The site on RadC, a DNA repair protein from Enterobacterales, posed a problem of mixed chemistry. Charged side chains lay beside small hydrophobic ones along a helix, while the nearby end of the chain offered backbone groups for hydrogen bonding. An antibody Fv had to cover the nonpolar surface without stranding the polar groups away from water.

The target sequence, which may be one domain of the protein, was: MTKNEKIIVNQALDILDSHLKERSITIDNPDTIKNYLRLHLELEEREIFGVLFLDTQHKLISLEKLFMGSISSVVVHPAVVARNALILNASAVIYFHNHPSGSPDPSHADRVITKRLVSALDIFEIRSLDHLIIAKGIVTSFAEQGLI

The starting Fv was: VH: QVQLQQSDAELVKPGASVKISCKASGYTFNYYAMHWVKQKPEQGLEWIGFIDPEKGTTKYNEKFKGKATLTADKSSSTAYMQLNSLTSEDSAVYFCKMSILDYWGQGTTLTVSS VL: DIVMTQSQKFMSTSLGNRVSVTCKASQNINYDLAWFQQKPGQSPKTLIYSADLRNSGVPDRFTGSGSGTDFTLTINNVQSEDLAEYFCQQDRTFPRTFGGGTKLEIK

This is the structural model for those sequences.
């Protein structure tokens, strides 16, 4: 990505972040969230696992990049996700991560951690709405695959 | 406690339609996909499809396109499967299933008989 | 469609034995395989998801293994309550497909 293209992407992110702080973006259109996440993650070269924390009206409270991997893996801790959700007073979450390799498919590990996270947050009555995988301009939704 | 409560057994004539319900409680209905599965005696299990209750979008096994129609009513937390143009091949037990957690409905027996 | 084959339709065993139920996919499904238990007159119950992970509340005598095209459900120390039919299912591609089932009986 050229320096000028990075400037444009950062300007778009600044605009979206401004609306998020005003809670003017509602998370009920998956294409809006897919584009927002693509903009965030196109600048990241390592595997990133994060969470969108939402209020009862599905408005975005915060986007948190919680776990950063090395070359081969990222370790996700459900307790950290649950603690952040409780501190932020979130009622719902959307999980996300990128595949730097470019594969858009949910991996075995992705399915495992998703089930663990859904189960962990369900104890606190915090709902898991989706898990989004970002790979080479493609966003794969667990919900659209019937996996969540 | 999560529960999926299906409608009662049906005895219907060939050519009719039936609508099987699956009422969810103990979770937020529209957050999770609802799958439907057919079980015939001696023929095992067949996946019919799923519905995303939030969007109302569906995915069907090609074998059941035109036979089954999946809908959802968020206000009543109920998923529905309509089966059309019934024949004896449609006699089976039908299950609803929540996508990611191990919750199945109790099954609805459909008998198509003249 | 991916065909899931359970070549053993019936298996007989004695209490305390080890049994293995096999499932073969017609093409590579990586780890995208679940095992279900169904007792007569009941709904199926998920035992194993993602080929080798036990579902919550499932006894550790149930073990899933395999990847790709060949999968095994192993039941150690068979108990009377394990008498059921066992199905595999793939969820890698649409349509989702099930194996034909294996009925486990006690001699």
């Amino acid at each position: 990505m050229t320096k000028n293209e990075k400037i444009i992407v950062n300007q778009a992110l600044d605009i979206l972040d401004s609306h998020l702080k005003e809670r003017s973006i509602t998370i009920d259109n998956p294409d809006t969230i897919k584009n927002y996440l693509r903009l965030h993650l196109e600048l990241e070269e390592r595997e990133i696992f994060g969470v969108l924390f939402l209020d009862t009206q599905h408005k975005l409270i915060s986007l948190e990049k919680l776990f950063m991997g090395s070359i081969s893996s990222v370790v996700v801790h459900p307790a950290v996700v649950a603690r952040n959700a409780l501190i932020l007073n979130a009622s719902a979450v959307i999980y996300f991560h990128n595949h730097p390799s470019g594969s858009p498919d949910p991996s075995h590990a992705d399915r495992v951690i998703t089930k663990r996270l859904v189960s962990a947050l369900d104890i606190f009555e915090i709902r898991s709405l989706d898990h989004l995988i970002i790979a080479k301009g493609i966003v794969t939704s667990f919900a659209e695959q019937g996996l969540i | 406690q999560v529960q999926l409560q299906q409608s009662d057994a049906e005895l219907v004539k060939p050519g009719a339609s039936v609508k099987i319900s699956c009422k969810a409680s103990g979770y937020t209905f529209n957050y999770y996909a609802m799958h439907w599965v057919k079980q015939k005696p001696e023929q095992g299990l067949e996946w019919i499809g799923f519905i995303d209750p939030e969007k109302g979008t569906t995915k069907y096994n090609e074998k059941f396109k035109g036979k089954a129609t999946l809908t959802a009513d968020k206000s009543s937390s109920t998923a529905y499967m309509q089966l059309n143009s019934l024949t004896s091949e449609d006699s089976a037990v039908y299950f609803c299933k929540m996508s990611i957690l191990d919750y199945w409905g109790q099954g609805t027996t459909l008998t198509v008989s003249s | 469609d991916i065909v899931m084959t359970q070549s053993q339709k019936f298996m007989s065993t004695s209490l305390g034995n080890r049994v293995s139920v096999t499932c073969k996919a017609s093409q590579n499904i990586n780890y995208d395989l679940a095992w279900f238990q169904q007792k007569p007159g009941q709904s199926p119950k998920t035992l194993i998801y993602s080929a080798d992970l036990r579902n919550s509340g499932v006894p550790d005598r149930f073990t899933g293994s395999g990847s790709g095209t060949d999968f095994t459900l192993t039941i150690n120390n068979v108990q009377s309550e394990d008498l059921a039919e066992y199905f595999c299912q793939q969820d890698r591609t649409f349509p989702r497909t099930f194996g034909g089932g294996t009925k486990l009986e006690i001699k």

All structures and outcomes described here were predicted by computation, and none was checked by experiment. Antibody residues are marked HC (heavy chain) or LC (light chain), and unmarked residues belong to the target. Numbering runs sequentially along each chain. Each round began from the best design so far, called the parent sequence.

Round 1 made the mutation HC I100S in CDR-H3, where the isoleucine had rested against target Lys115, Val118 and Ile148. Predicted affinity fell, and the parent sequence was kept. The variant could not be placed reliably on the target, so its contacts were unknown. Serine was probably too small and polar to replace a side chain that spanned the helix and the chain end.

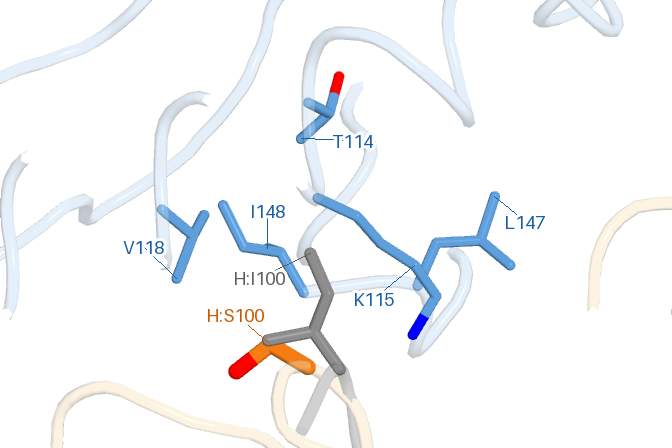
HC I100S is shown with the old side chain in gray, the new one in orange, and target Thr114, Lys115, Val118, Leu147 and Ile148 in blue. Here and below, any dashes link polar atoms that lie close in one sampled model; the text goes by what most predictions agree on, which may be fewer bonds.

Round 2 changed the neighbouring residue with HC S99H. The serine had touched target Ile148 and hydrogen-bonded to its backbone. The modelled interaction was about as strong as before, and the serine stayed. Histidine leaned on Leu147 instead, so new packing may have offset the lost hydrogen bond.

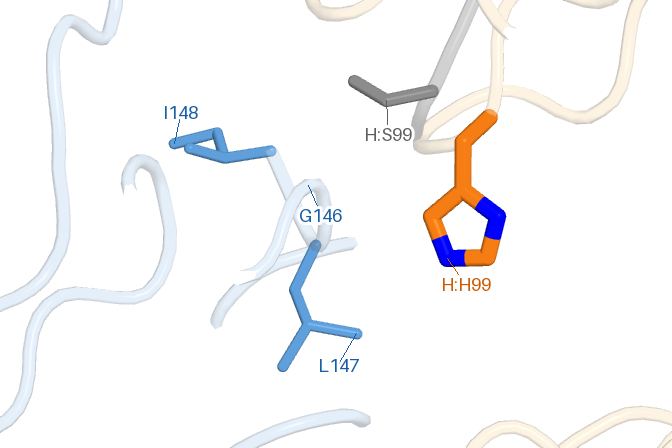
HC S99H is shown beside target Gly146, Leu147 and Ile148.

In round 3, HC Y31S replaced a CDR-H1 tyrosine that had hydrogen-bonded to target His58 and lain against His58, Arg127 and Leu129. Predicted affinity rose, and this variant became the parent sequence. The serine only grazed Arg127, Ser128, Leu129 and Ile148, while LC Asp32 lost its packing against Arg111. These contacts did not explain the gain, though the bulky ring may have cost more to accommodate than it returned.

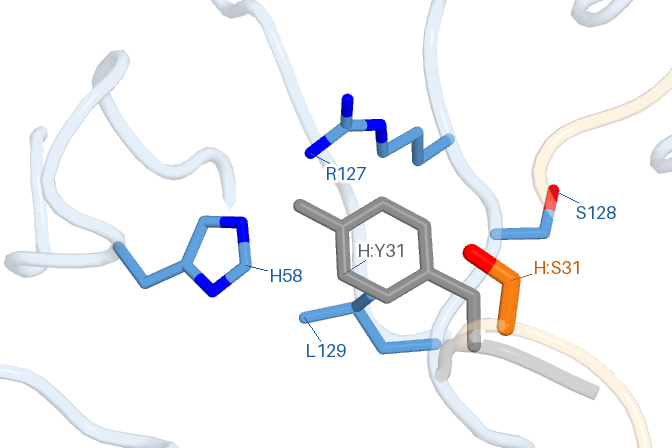
HC Y31S is shown with target His58, Arg127, Ser128 and Leu129.

Round 4 introduced LC R92N in CDR-L3, where the arginine had formed a salt bridge with target Asp105. Predicted affinity hardly moved, and the mutation was not carried forward. Asparagine made no lasting contact with the target, although LC Asp32 regained its packing on Arg111. The bridge may have been worth little, as is common when water competes for both charges.

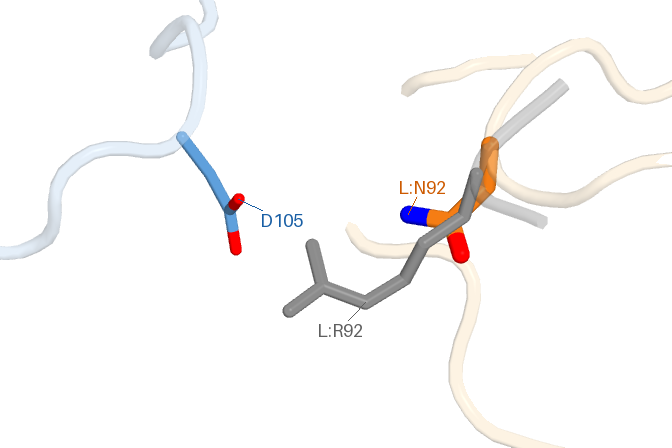
LC R92N is shown with target Asp105.

Round 5 tried LC Y49Q at a framework position whose tyrosine had lain against target Lys115. The modelled interaction held roughly level, leaving the parent sequence in place. Glutamine kept that contact and added a hydrogen bond to the lysine. Elsewhere, Arg127 gained a hydrogen bond from HC Ser31 and a salt bridge from HC Glu54, LC Asp32 packed against Arg111, and LC Leu53 lost contact with His108. The added polar bonds may only have repaid the cost of shedding water.

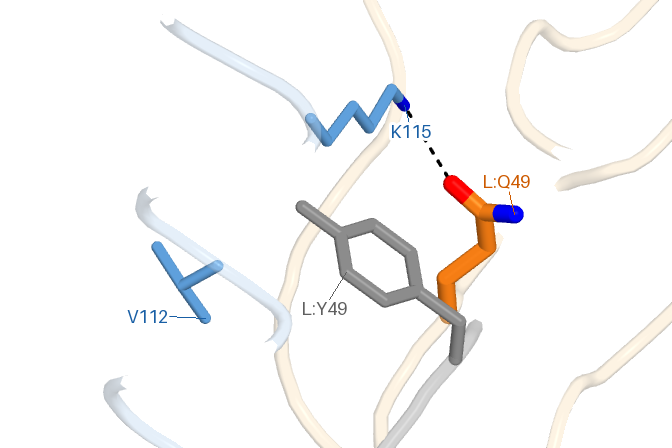
LC Y49Q is shown near target Val112 and Lys115.

Round 6 combined LC Y49L with LC D52H. The tyrosine had contacted target Lys115, and the CDR-L2 aspartate had hydrogen-bonded to His108. There was no clear change in predicted affinity, and neither mutation was kept. Leucine still met Lys115, whereas histidine scarcely reached His108. Together with round 5, this suggested that LC position 49 did not need an aromatic ring, although the paired mutations could have masked each other.

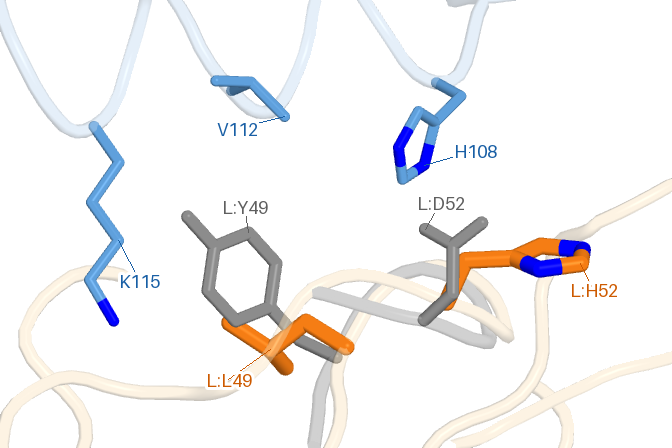
LC Y49L and LC D52H are shown with target His108, Val112 and Lys115.

In round 7, HC F50Y added a hydroxyl to a CDR-H2 ring that had covered target Gln145 and Gly146. The modelled interaction got weaker, so the phenylalanine remained. Tyrosine hydrogen-bonded to the backbone of Glu144 and still touched Gly146, but no longer packed against Gln145. Satisfying the hydroxyl may have drawn the ring out of a better position.

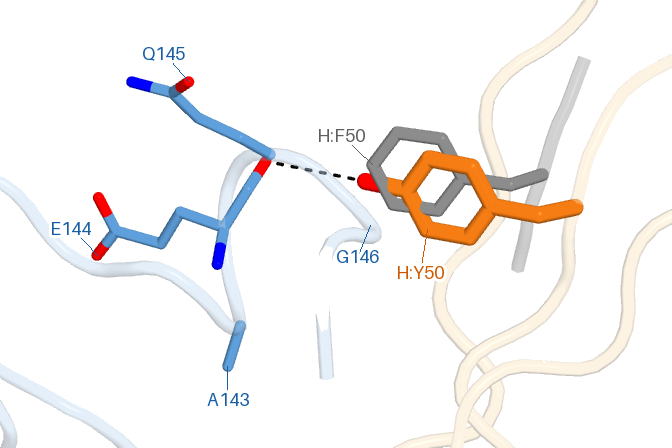
HC F50Y is shown against target Ala143, Glu144, Gln145 and Gly146.

Round 8 made LC D91R in CDR-L3, replacing an aspartate that had formed a salt bridge with target Arg111. Predicted affinity fell steeply, and the parent sequence stood. No dependable binding arrangement emerged. The likely cause was that a longer, positive side chain now faced the target's arginine, turning attraction into repulsion.

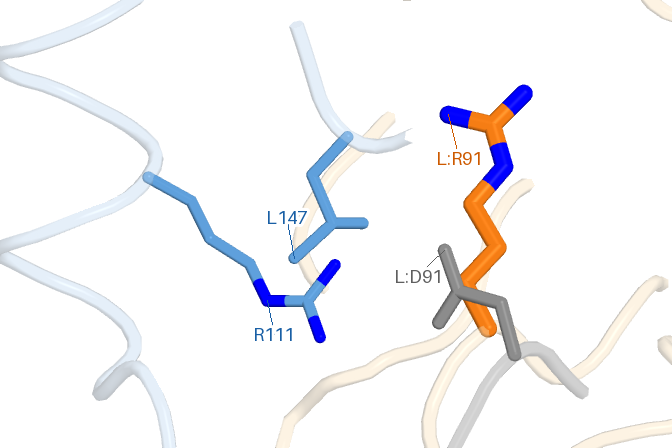
LC D91R is shown with target Arg111 and Leu147.

Round 9 paired HC I100T with LC F94Y. The isoleucine had contacted target Lys115, Val118 and Ile148, and the CDR-L3 phenylalanine had rested on Gln145. The modelled interaction became much weaker, and both mutations were dropped. The complex was too uncertain for new contacts to be read. A smaller, more polar residue at HC position 100 was a plausible cause in light of round 1, but the effect of LC F94Y could not be separated.

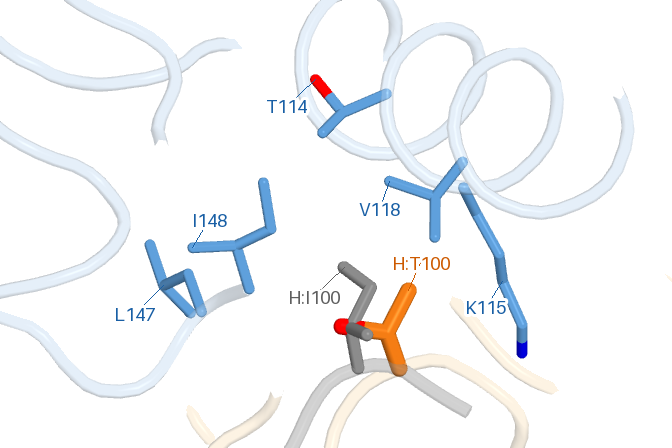
HC I100T is shown among target Thr114, Lys115, Val118, Leu147 and Ile148.

Round 10 tried LC D91W, again replacing the aspartate paired with target Arg111. A large fall in predicted affinity followed, and the aspartate was retained. This variant also lacked a trustworthy placement. Because tryptophan is neutral, repulsion alone could not account for both results at this position. Loss of the salt bridge, added bulk, or both offered a better explanation.

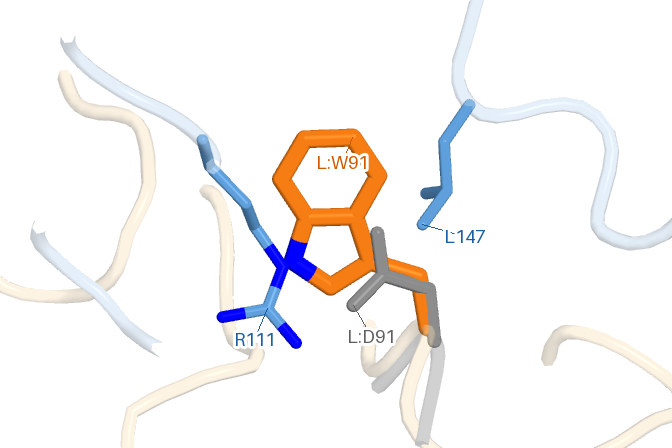
LC D91W is shown beside target Arg111 and Leu147.

Round 11 brought together HC N30T and LC R96Y. The CDR-H1 asparagine had made no consistent target contact, and the CDR-L3 arginine had hydrogen-bonded to the backbone of Gln145. The modelled interaction got stronger, and both mutations entered the parent sequence. Threonine just brushed Arg127, and tyrosine preserved the bond to Gln145. LC Asp32 also gained packing against Arg111, as did LC Asp91 against Leu147. Removing a positive charge near the Arg111 site may have helped, but neither mutation was tested alone.

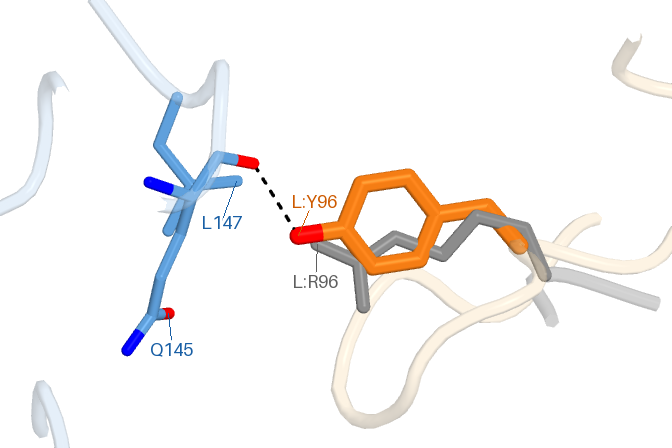
LC R96Y is shown with target Gln145 and Leu147.

Round 12 made HC S31D and HC F50H. In the parent sequence, the serine now lay against target Arg127, and the phenylalanine covered Gln145 and Gly146. Predicted affinity fell sharply, and the pair was set aside. Aspartate kept the contact with Arg127 and added a salt bridge. Histidine retained the ring's packing and hydrogen-bonded to the backbones of Glu144 and Gly146, while LC Asp91 lost contact with Leu147. The contacts did not explain so large a loss. Burying polar groups may have been costly, but either mutation could have been responsible.

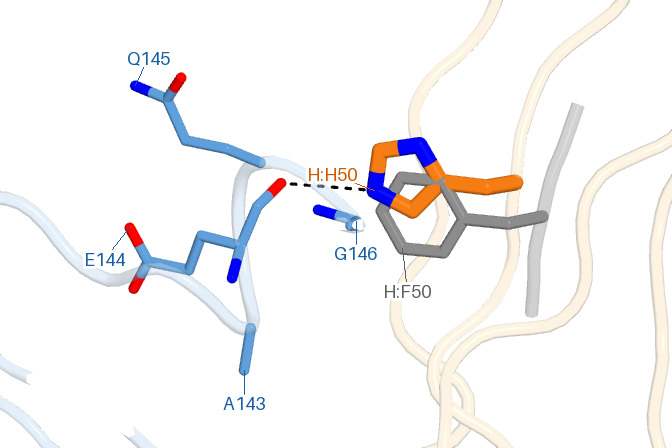
HC F50H is shown with target Ala143, Glu144, Gln145 and Gly146.

In round 13, LC L53V shortened a CDR-L2 side chain that had touched target His108 and Val112. Predicted affinity rose, making this variant the parent sequence. Valine contacted only Val112. It may have fitted against the helix with less crowding, though the contacts alone did not establish why it was favored.

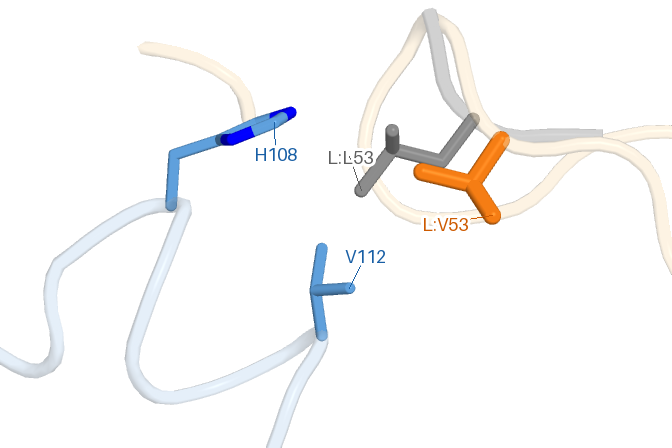
LC L53V is shown next to target His108 and Val112.

Round 14 combined HC A33F with LC N55H. The CDR-H1 alanine had sat against target Gly146 and shared a backbone-to-backbone hydrogen bond with Ile148, while the CDR-L2 asparagine had hydrogen-bonded to Lys115. The modelled interaction got far weaker, and neither mutation was adopted. Both new residues preserved those contacts, and phenylalanine also reached Ala143. HC Glu54 gained a salt bridge with Arg127 and HC Lys55 met Thr26, but HC Ser99 stopped packing against Ile148. The large ring may have disturbed the seating of the target's chain end, although the histidine's share was unknown.

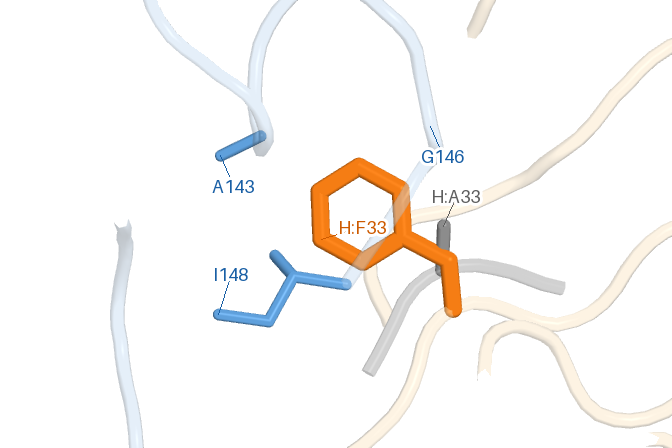
HC A33F is shown with target Ala143, Gly146 and Ile148.

The best design overall came from round 13 and carried HC N30T, HC Y31S, LC L53V and LC R96Y. Its predicted affinity was far above that of the starting Fv, and its interface was modelled with moderate confidence.

Its sequence was: VH: QVQLQQSDAELVKPGASVKISCKASGYTFTSYAMHWVKQKPEQGLEWIGFIDPEKGTTKYNEKFKGKATLTADKSSSTAYMQLNSLTSEDSAVYFCKMSILDYWGQGTTLTVSS VL: DIVMTQSQKFMSTSLGNRVSVTCKASQNINYDLAWFQQKPGQSPKTLIYSADVRNSGVPDRFTGSGSGTDFTLTINNVQSEDLAEYFCQQDRTFPYTFGGGTKLEIK

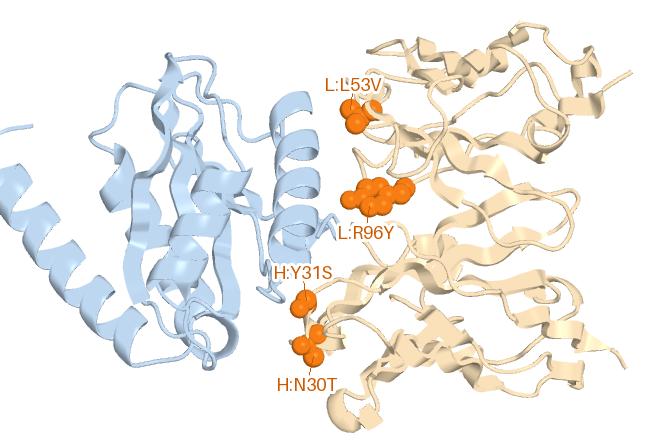
The whole final complex is shown with the target in pale blue, the antibody in pale orange, and the side chains that differ from the start as orange spheres.

For this target, the predictions favored a compact acidic residue at LC 91, which joined LC Asp32 in pairing with Arg111, and a hydrophobic isoleucine at HC 100 against Lys115, Val118 and Ile148. They also preferred phenylalanine to tyrosine at HC 50, over Gln145 and Gly146. The backbone of the target's chain end was held by hydrogen bonds from HC Ala33, HC His35, HC Ser99 and LC Tyr96. Smaller side chains were favored at HC 31 and LC 53, while HC Thr30 and LC Tyr96 were supported only as a pair. HC 99 and LC 49, 52 and 92 tolerated the substitutions tried.

The predictions argued against a bulky or positive residue at LC 91, a small polar one at HC 100 and a polar ring at HC 50. Less certainly, they argued against added bulk at HC 33. Extra hydrogen bonds and salt bridges repeatedly failed to raise predicted affinity, so the fit of the existing contacts appeared to matter more than the addition of new ones.